A cysteine, set in a loop between an arginine and a leucine-phenylalanine pair, marks this binding site on the MOSC domain of zebrafish mitochondrial amidoxime-reducing component 1. Here we compare variants of a 94-residue minibinder against it. All structures and effects come from computational modelling of the interface, with nothing measured by experiment.

The target sequence: LKPQRPHEKEPLFPKDDEVAYPDAAPVMLMTEASVGDLNSRLDKDLSVFQFRPSIVVSDCEAFTEDTWDHIRIGEVELKRVIGCGRCLFTTVDPETGVFSRKEPLETLKTYRMTDPKQKTSPILGQYYTVRKTGVLHVGEPVYKI

The starting binder: SYERLLMALTVTLVDAEGNSFTVTGKFYQAKEGELYYDYLKVTVEREGKTYERTYKEEPDPEPDTDVDINPMEFMNFLRYMGMRIYEKNKEYFQ

The two are predicted to dock like this:
């Protein structure tokens, strides 16, 4: 499993090869394949960046991040805290600033209601805390630990 | 016409040069005339200067009931979009 560079057309991270992850802030991680699966259900081509991830992992099956708990990327160690519950902010068009409460949220609700503690929110992506700080480089493998 | 504040959150971010700034989101339900809509004001502030962007639901003649806002997604939205707003308007904040 490998972290992936931000898409060059929609970069919301620094574009250099290094990202520092301090242990104070939650980190949102998702796989590219999870967005691909959603897109197949929508018949659309939403960017993974619609979902505002801190880390995007490629080369794995959809929703695999739901099963990861304690992981290492380079020298950085992360511990999963909670699934990212999606709400109306997922429907915001970043270009126009309009939101509709509809898609992709309604589609997610049909198959991603996977956390009984989050009764009204479908889960897409996972929040992690940093357990060991360091610098993450694009392309480094993800190891379960 | 009325508006009701449903949720507010402020986060503090740091840019690449180490400068601190804040992002405040205020989520409202509103009615103007016969149409209902929700909107979010996002305010970025650094050293007394502010810049605001509004995100709006399309107006609707039928009132929405409860608003489902996930606090963690709200915080992530504010951190992410606040950084975008700040960086796009960096000259204004300097």
């Amino acid at each position: 499993l490998k972290p992936q560079r931000p898409h060059e057309k929609e970069p919301l991270f620094p574009k250099d090869d290094e990202v520092a992850y301090p242990d104070a802030a939650p980190v949102m991680l998702m796989t590219e394949a999870s967005v691909g699966d959603l897109n197949s259900r929508l018949d659309k081509d939403l960017s993974v960046f619609q979902f505002r991830p801190s880390i995007v992992v490629s080369d794995c099956e959809a929703f695999t991040e739901d099963t990861w708990d304690h992981i290492r990327i380079g020298e950085v160690e992360l511990k999963r805290v909670i699934g990212c519950g999606r709400c109306l902010f997922t429907t915001v068009d970043p270009e126009t600033g309009v939101f509709s409460r509809k898609e992709p949220l309604e589609t997610l609700k049909t198959y991603r209601m996977t956390d009984p503690k989050q009764k009204t929110s479908p889960i897409l992506g996972q929040y992690y805390t940093v357990r060991k700080t360091g610098v993450l480089h694009v392309g480094e493998p993800v190891y379960k630990i | 016409s009325y508006e009701r504040l449903l949720m507010a959150l402020t986060v503090t971010l740091v840019d690449a040069e180490g400068n601190s700034f804040t992002v405040t989101g205020k989520f409202y339900q509103a009615k103007e005339g016969e149409l209902y809509y929700d909107y979010l004001k996002v305010t970025v502030e650094r050293e007394g200067k502010t810049y605001e962007r509004t995100y709006k639901e399309e107006p609707d003649p039928e009132p929405d009931t409860d608003v489902d806002i996930n606090p963690m997604e709200f915080m992530n939205f504010l951190r992410y979009m606040g950084m975008r707003i700040y960086e796009k308007n960096k000259e204004y904040f300097q």

At the start, the binder's helix places Glu73 against the target's Arg52, Arg86, Cys87, Phe89 and Thr90. Its fourth strand pairs with the backbone of target Gly97 and Phe99, while several of its acidic side chains gather around target Arg101. Each design applies swaps to the best binder so far, the incumbent, and is judged against it.

The first design changes leucine 40 to isoleucine and arginine 53 to threonine, and the modelled interaction stays about the same. Ile40 rests on the target's Phe89, as leucine did. Arg53 only grazes the target loop from Pro94 to Gly97, so threonine probably has little to lose by falling out of reach.

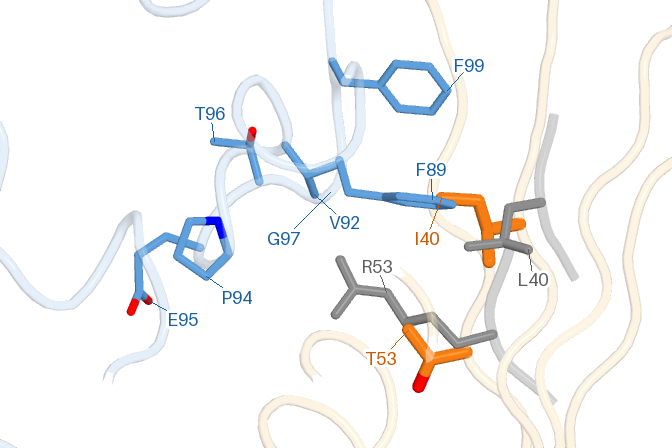
Leucine 40 to isoleucine and arginine 53 to threonine, old side chains gray and new ones orange, with target residues including Phe89 and Pro94 in blue. Dashes in these pictures mark polar contacts in a single prediction; only those that persist from model to model count as bonds in the text.

Swapping arginine 53 to glutamine and isoleucine 69 to leucine leaves predicted binding level. Gln53 also loses touch with the target. Leu69 settles against target Leu88 and Phe89, but the binder's strands give up some packing on Phe89 and Phe99, which may offset the gain.

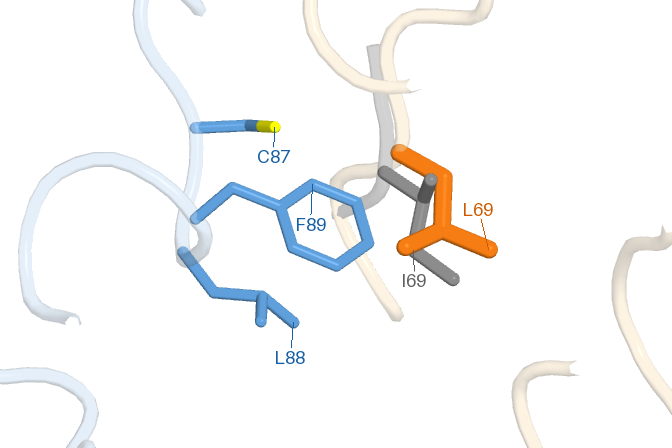
Isoleucine 69 to leucine, beside target Cys87, Leu88 and Phe89.

With phenylalanine 27 to leucine and aspartate 38 to histidine, the modelled interaction hardly changes. Leu27 keeps the target's Leu88 and Phe89 but misses Phe99, and His38 drops the salt bridge to target Arg101. The binder shifts and forms other hydrogen bonds to that arginine, perhaps in compensation.

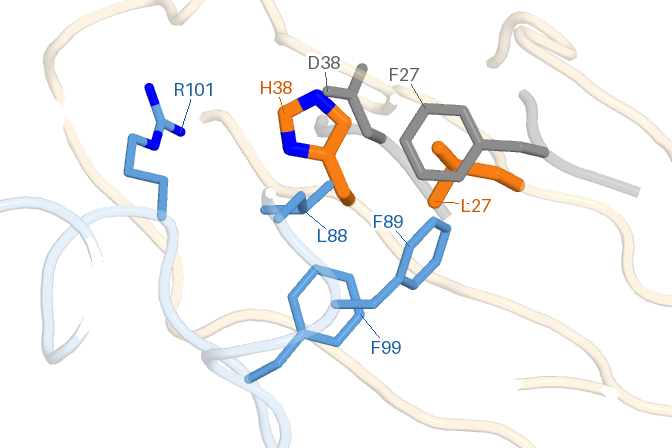
Phenylalanine 27 to leucine and aspartate 38 to histidine, with target Leu88, Phe89, Phe99 and Arg101.

Changing glutamate 58 to phenylalanine and methionine 72 to tyrosine is predicted to diminish binding. Tyr72 preserves methionine's contacts with target Tyr127, whereas Phe58 only brushes target Val98, where glutamate sat closely. The binder's Asp38 also loses its hold on target Phe99 and Arg101. Either swap could be responsible.

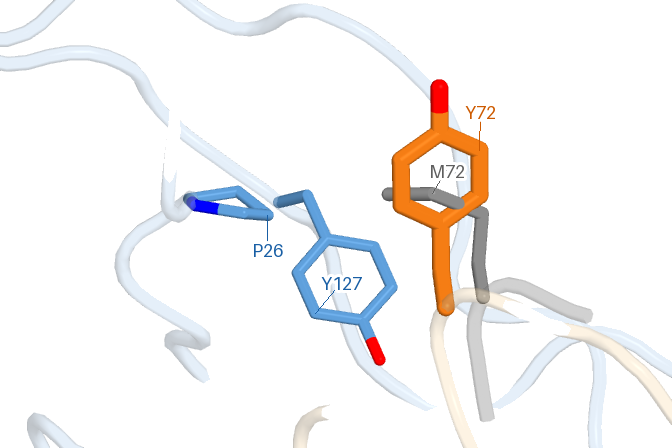
Methionine 72 to tyrosine, near target Pro26 and Tyr127.

Aspartate 38 to leucine, on its own, makes little difference to predicted binding. Leucine trades the salt bridge with target Arg101 for packing against the same residue and stays on Phe99, so a charge at this strand position appears optional.

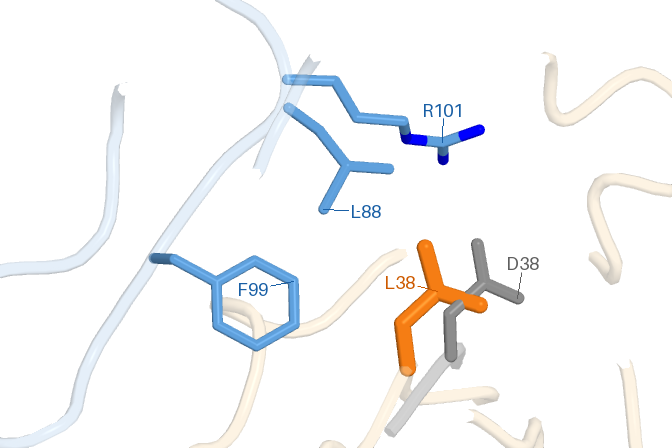
Aspartate 38 to leucine, with target Leu88, Phe99 and Arg101.

The next design combines aspartate 38 to phenylalanine, lysine 56 to arginine and valine 67 to phenylalanine, and the modelled interaction holds steady. Phe38 lies against target Phe99 and Arg101, and Phe67 reaches target Leu88. However, the binder moves and position 56 loses its backbone hydrogen bonds to target Gly97 and Phe99, possibly cancelling the added packing.

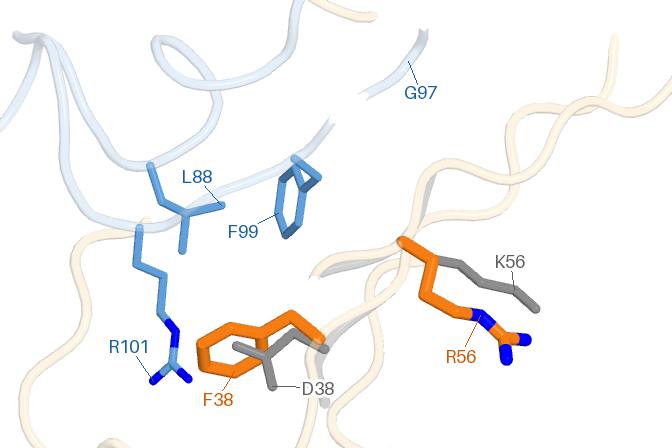
Aspartate 38 to phenylalanine and lysine 56 to arginine, by target Gly97, Phe99 and Arg101.

Pairing isoleucine 69 to leucine with methionine 72 to leucine is about neutral for predicted binding. Leu69 again meets target Leu88 and Phe89 while some strand contacts slip away. Leu72 retains both the packing and the backbone hydrogen bond with target Tyr127, so neither seems to require methionine.

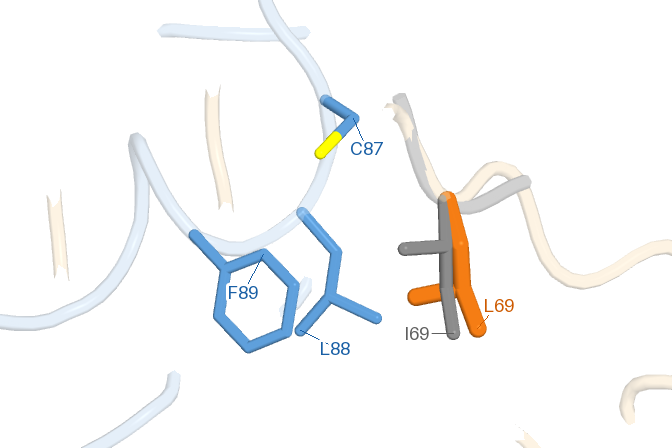
Isoleucine 69 to leucine, alongside target Cys87, Leu88 and Phe89.

With the single swap of glutamate 73 to serine, the modelled interaction gets weaker. Glutamate forms a salt bridge with target Arg52 and hydrogen bonds with Cys87 and Thr90, a network that short, neutral serine probably cannot span. This complex cannot be modelled reliably, so serine's own contacts are uncertain.

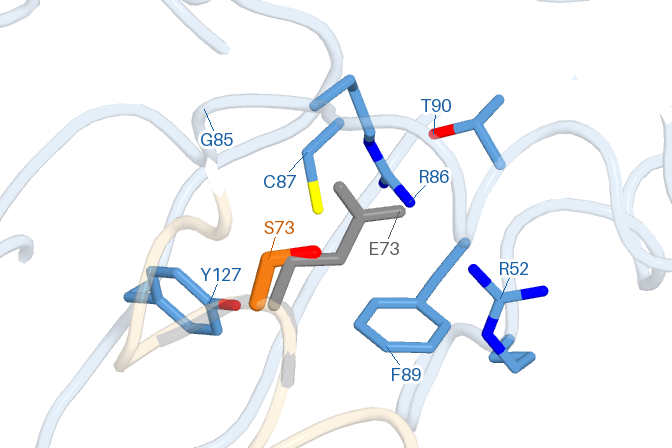
Glutamate 73 to serine, among target Arg52, Arg86, Cys87 and Thr90.

Tried alone, phenylalanine 27 to leucine leaves predicted binding much as it was. The smaller side chain keeps target Leu88 but lets go of Phe89 and Phe99. The binder repositions, and its Asp60 replaces Asp38 in pairing with target Arg101, which may absorb the loss.

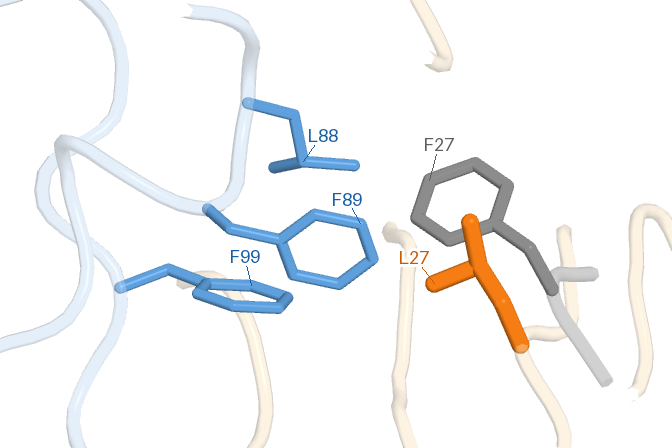
Phenylalanine 27 to leucine, facing target Leu88, Phe89 and Phe99.

Two helix swaps, methionine 81 to glutamate and glutamate 87 to leucine, are predicted to boost binding greatly. Leu87 gains a nonpolar contact with target Pro11, a natural partner for leucine, while position 81 has no lasting contact before or after. That hardly explains so large an effect, and neither swap can take sole credit. This design becomes the incumbent, and both swaps carry forward.

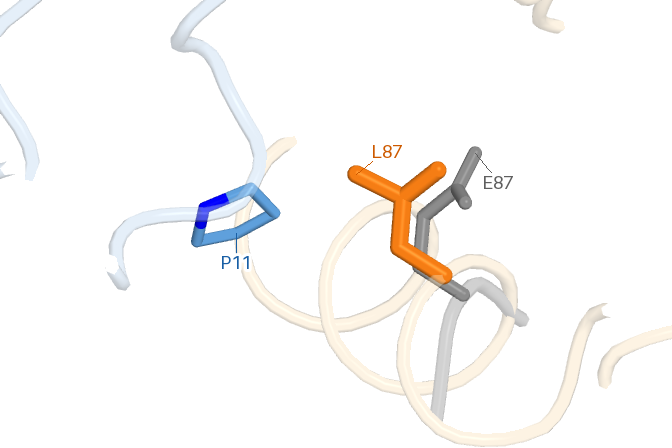
Glutamate 87 to leucine, next to target Pro11.

Adding glutamate 57 to serine, glutamate 58 to valine and aspartate 60 to tyrosine makes the modelled interaction stronger. Position 57 surrenders its salt bridge to target Arg101, but all three new residues now press against that arginine. Val58 also touches target Ser100 and keeps the backbone hydrogen bond to Phe99. Arginine has a long stem and a flat head, so surrounding it may serve better than offering it several acids. The three swaps join the incumbent together.

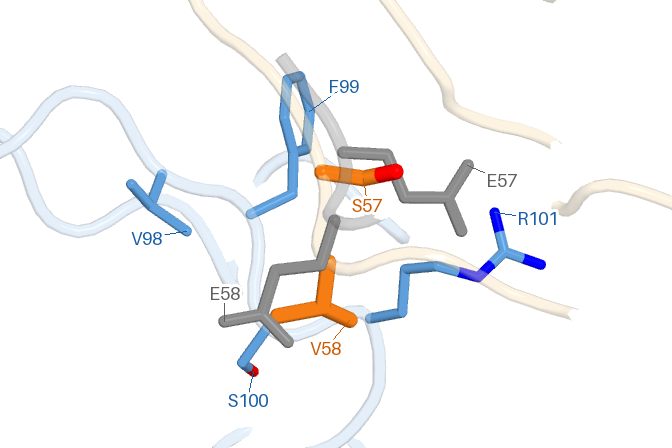
Glutamate 58 to valine and glutamate 57 to serine, along target Val98 through Arg101.

With leucine 40 to tyrosine, tyrosine 55 to tryptophan and phenylalanine 77 to lysine, the modelled interaction gets much weaker. Both enlarged strand residues lose target Phe99, and a backbone hydrogen bond to target Gly97 disappears. Lys77 abandons the ring's contacts with target Arg52 and Val92 and brings a positive charge near Arg86. Repulsion and poorer fit are both plausible causes.

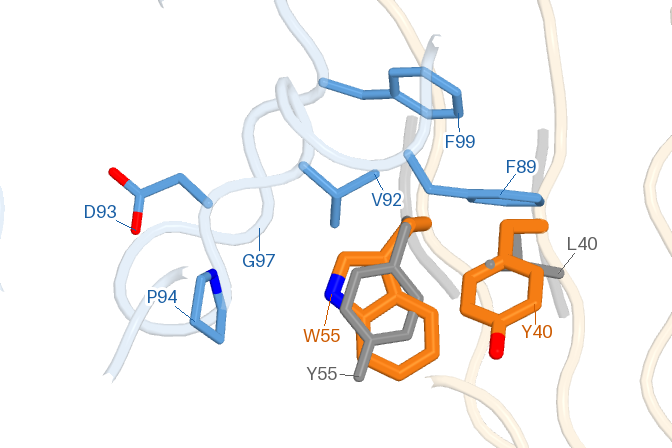
Tyrosine 55 to tryptophan and leucine 40 to tyrosine, with target Phe89, Val92, Gly97 and Phe99.

Combining phenylalanine 27 to leucine, arginine 53 to glutamine and isoleucine 69 to leucine has no clear effect on predicted binding. Both leucines keep their predecessors' hydrophobic partners. Gln53 loses the hydrogen bonds that the incumbent's arginine makes to the backbone of target Pro94 and Glu95, suggesting that these are dispensable or offset elsewhere.

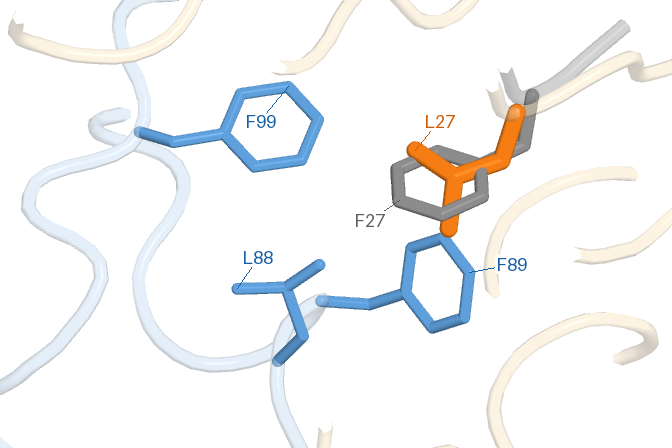
Phenylalanine 27 to leucine, shown with target Leu88, Phe89 and Phe99.

Leucine 40 to isoleucine returns by itself, and the modelled interaction gets slightly stronger. Either side chain touches target Phe89 and Phe99, but the binder's Asp38 now adds packing on target Phe99 and Arg101, and its Phe77 on target Phe89. Isoleucine's different branching may help nearby residues settle. The benefit seems to depend on context, since the first design shows none. Ile40 stays in the new incumbent.

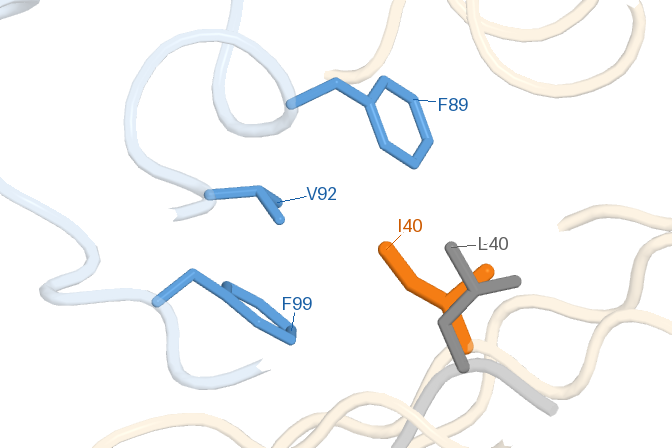
Leucine 40 to isoleucine, near target Phe89, Val92 and Phe99.

Swapping threonine 22 to lysine and glutamate 73 to tyrosine is predicted to diminish binding sharply. Position 22 makes no regular contact either way. Tyr73 still lies against target Cys87 and Phe89 and finds a hydrogen bond to Ser121, but it forfeits the incumbent's salt bridges to Arg52 and Arg86 and hydrogen bonds to Cys87 and Thr90. That loss is the likelier cause.

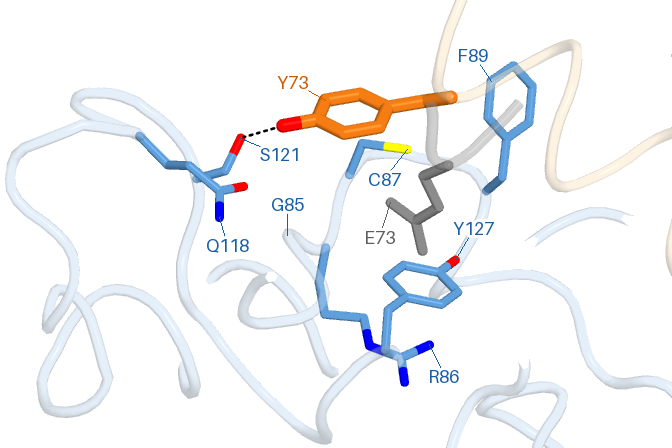
Glutamate 73 to tyrosine, amid target Arg86, Cys87, Phe89 and Ser121.

When lysine 56 to methionine and aspartate 68 to glutamine accompany glutamate 73 to tyrosine, the modelled interaction gets far weaker. Met56 maintains the backbone pairing, but Gln68 loses aspartate's hydrogen bonds to target Leu88 and Thr120. Tyr73 bonds to target Gln118 and Ser121, apparently a poor substitute for the glutamate network, though neither design tests the tyrosine alone.

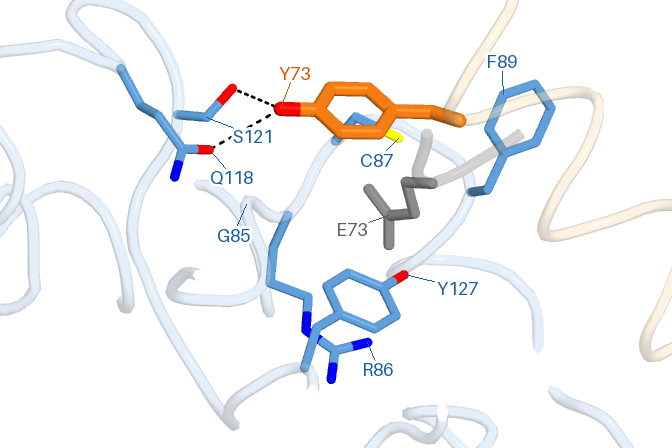
Glutamate 73 to tyrosine, with target Arg86, Cys87, Gln118 and Ser121.

A design with glutamate 17 to lysine, phenylalanine 27 to leucine and tyrosine 60 to glutamate is predicted to diminish binding. Position 17 stays off the interface, and Leu27 merely skims target Leu88 and Phe89. Glu60 exchanges tyrosine's packing on target Arg101 for a salt bridge to Lys102. Because earlier designs tolerate Leu27, the missing tyrosine is a reasonable suspect, though the effects cannot be separated.

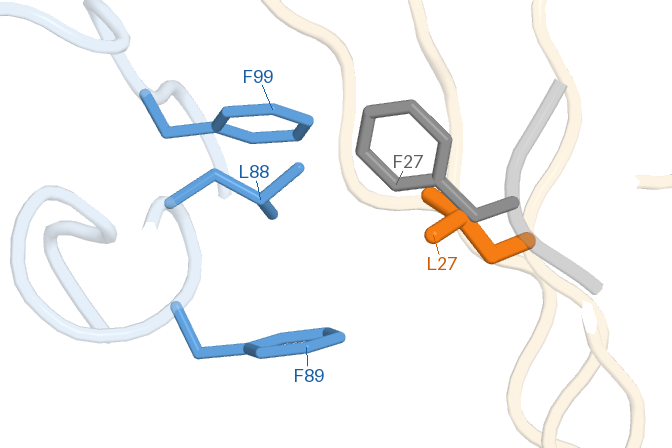
Phenylalanine 27 to leucine, beside target Leu88, Phe89 and Phe99.

The best design overall is the incumbent carrying Ile40, Ser57, Val58, Tyr60, Glu81 and Leu87. Its interface is modelled with confidence, and its predicted binding is far stronger than the starting binder's.

Its sequence: SYERLLMALTVTLVDAEGNSFTVTGKFYQAKEGELYYDYIKVTVEREGKTYERTYKSVPYPEPDTDVDINPMEFMNFLRYEGMRIYLKNKEYFQ

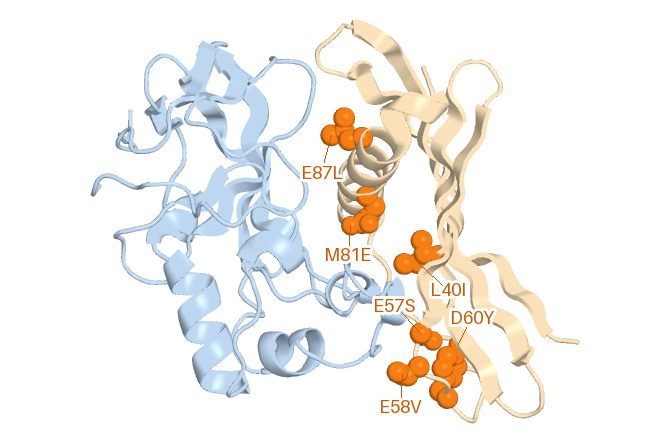
The whole final complex, target pale blue and binder pale orange, with side chains that differ from the start as orange spheres.

For this target, the predictions favor a glutamate at binder position 73, where it can pair with target Arg52 and Arg86 and accept hydrogen bonds from Cys87 and Thr90. They also favor hydrophobic cover over the target's Leu88, Phe89, Val92 and Phe99, supplied by the binder's Phe27, Ile40, Tyr55, Ile69, Phe74 and Phe77, with leucine often tolerated at 27 and 69.

Binder positions 56 and 58 pair with the backbone of target Gly97 and Phe99, and the uncharged group of Ser57, Val58 and Tyr60 is preferred to three acids around target Arg101. On the helix, Glu81 and Leu87 are favored as a pair, with the leucine reaching target Pro11. The predictions argue against removing the acid at 73 and, on the evidence of combined swaps only, against a positive charge at 77, larger rings at 40 and 55, aromatics at both 58 and 72, and a return to an acid at 60.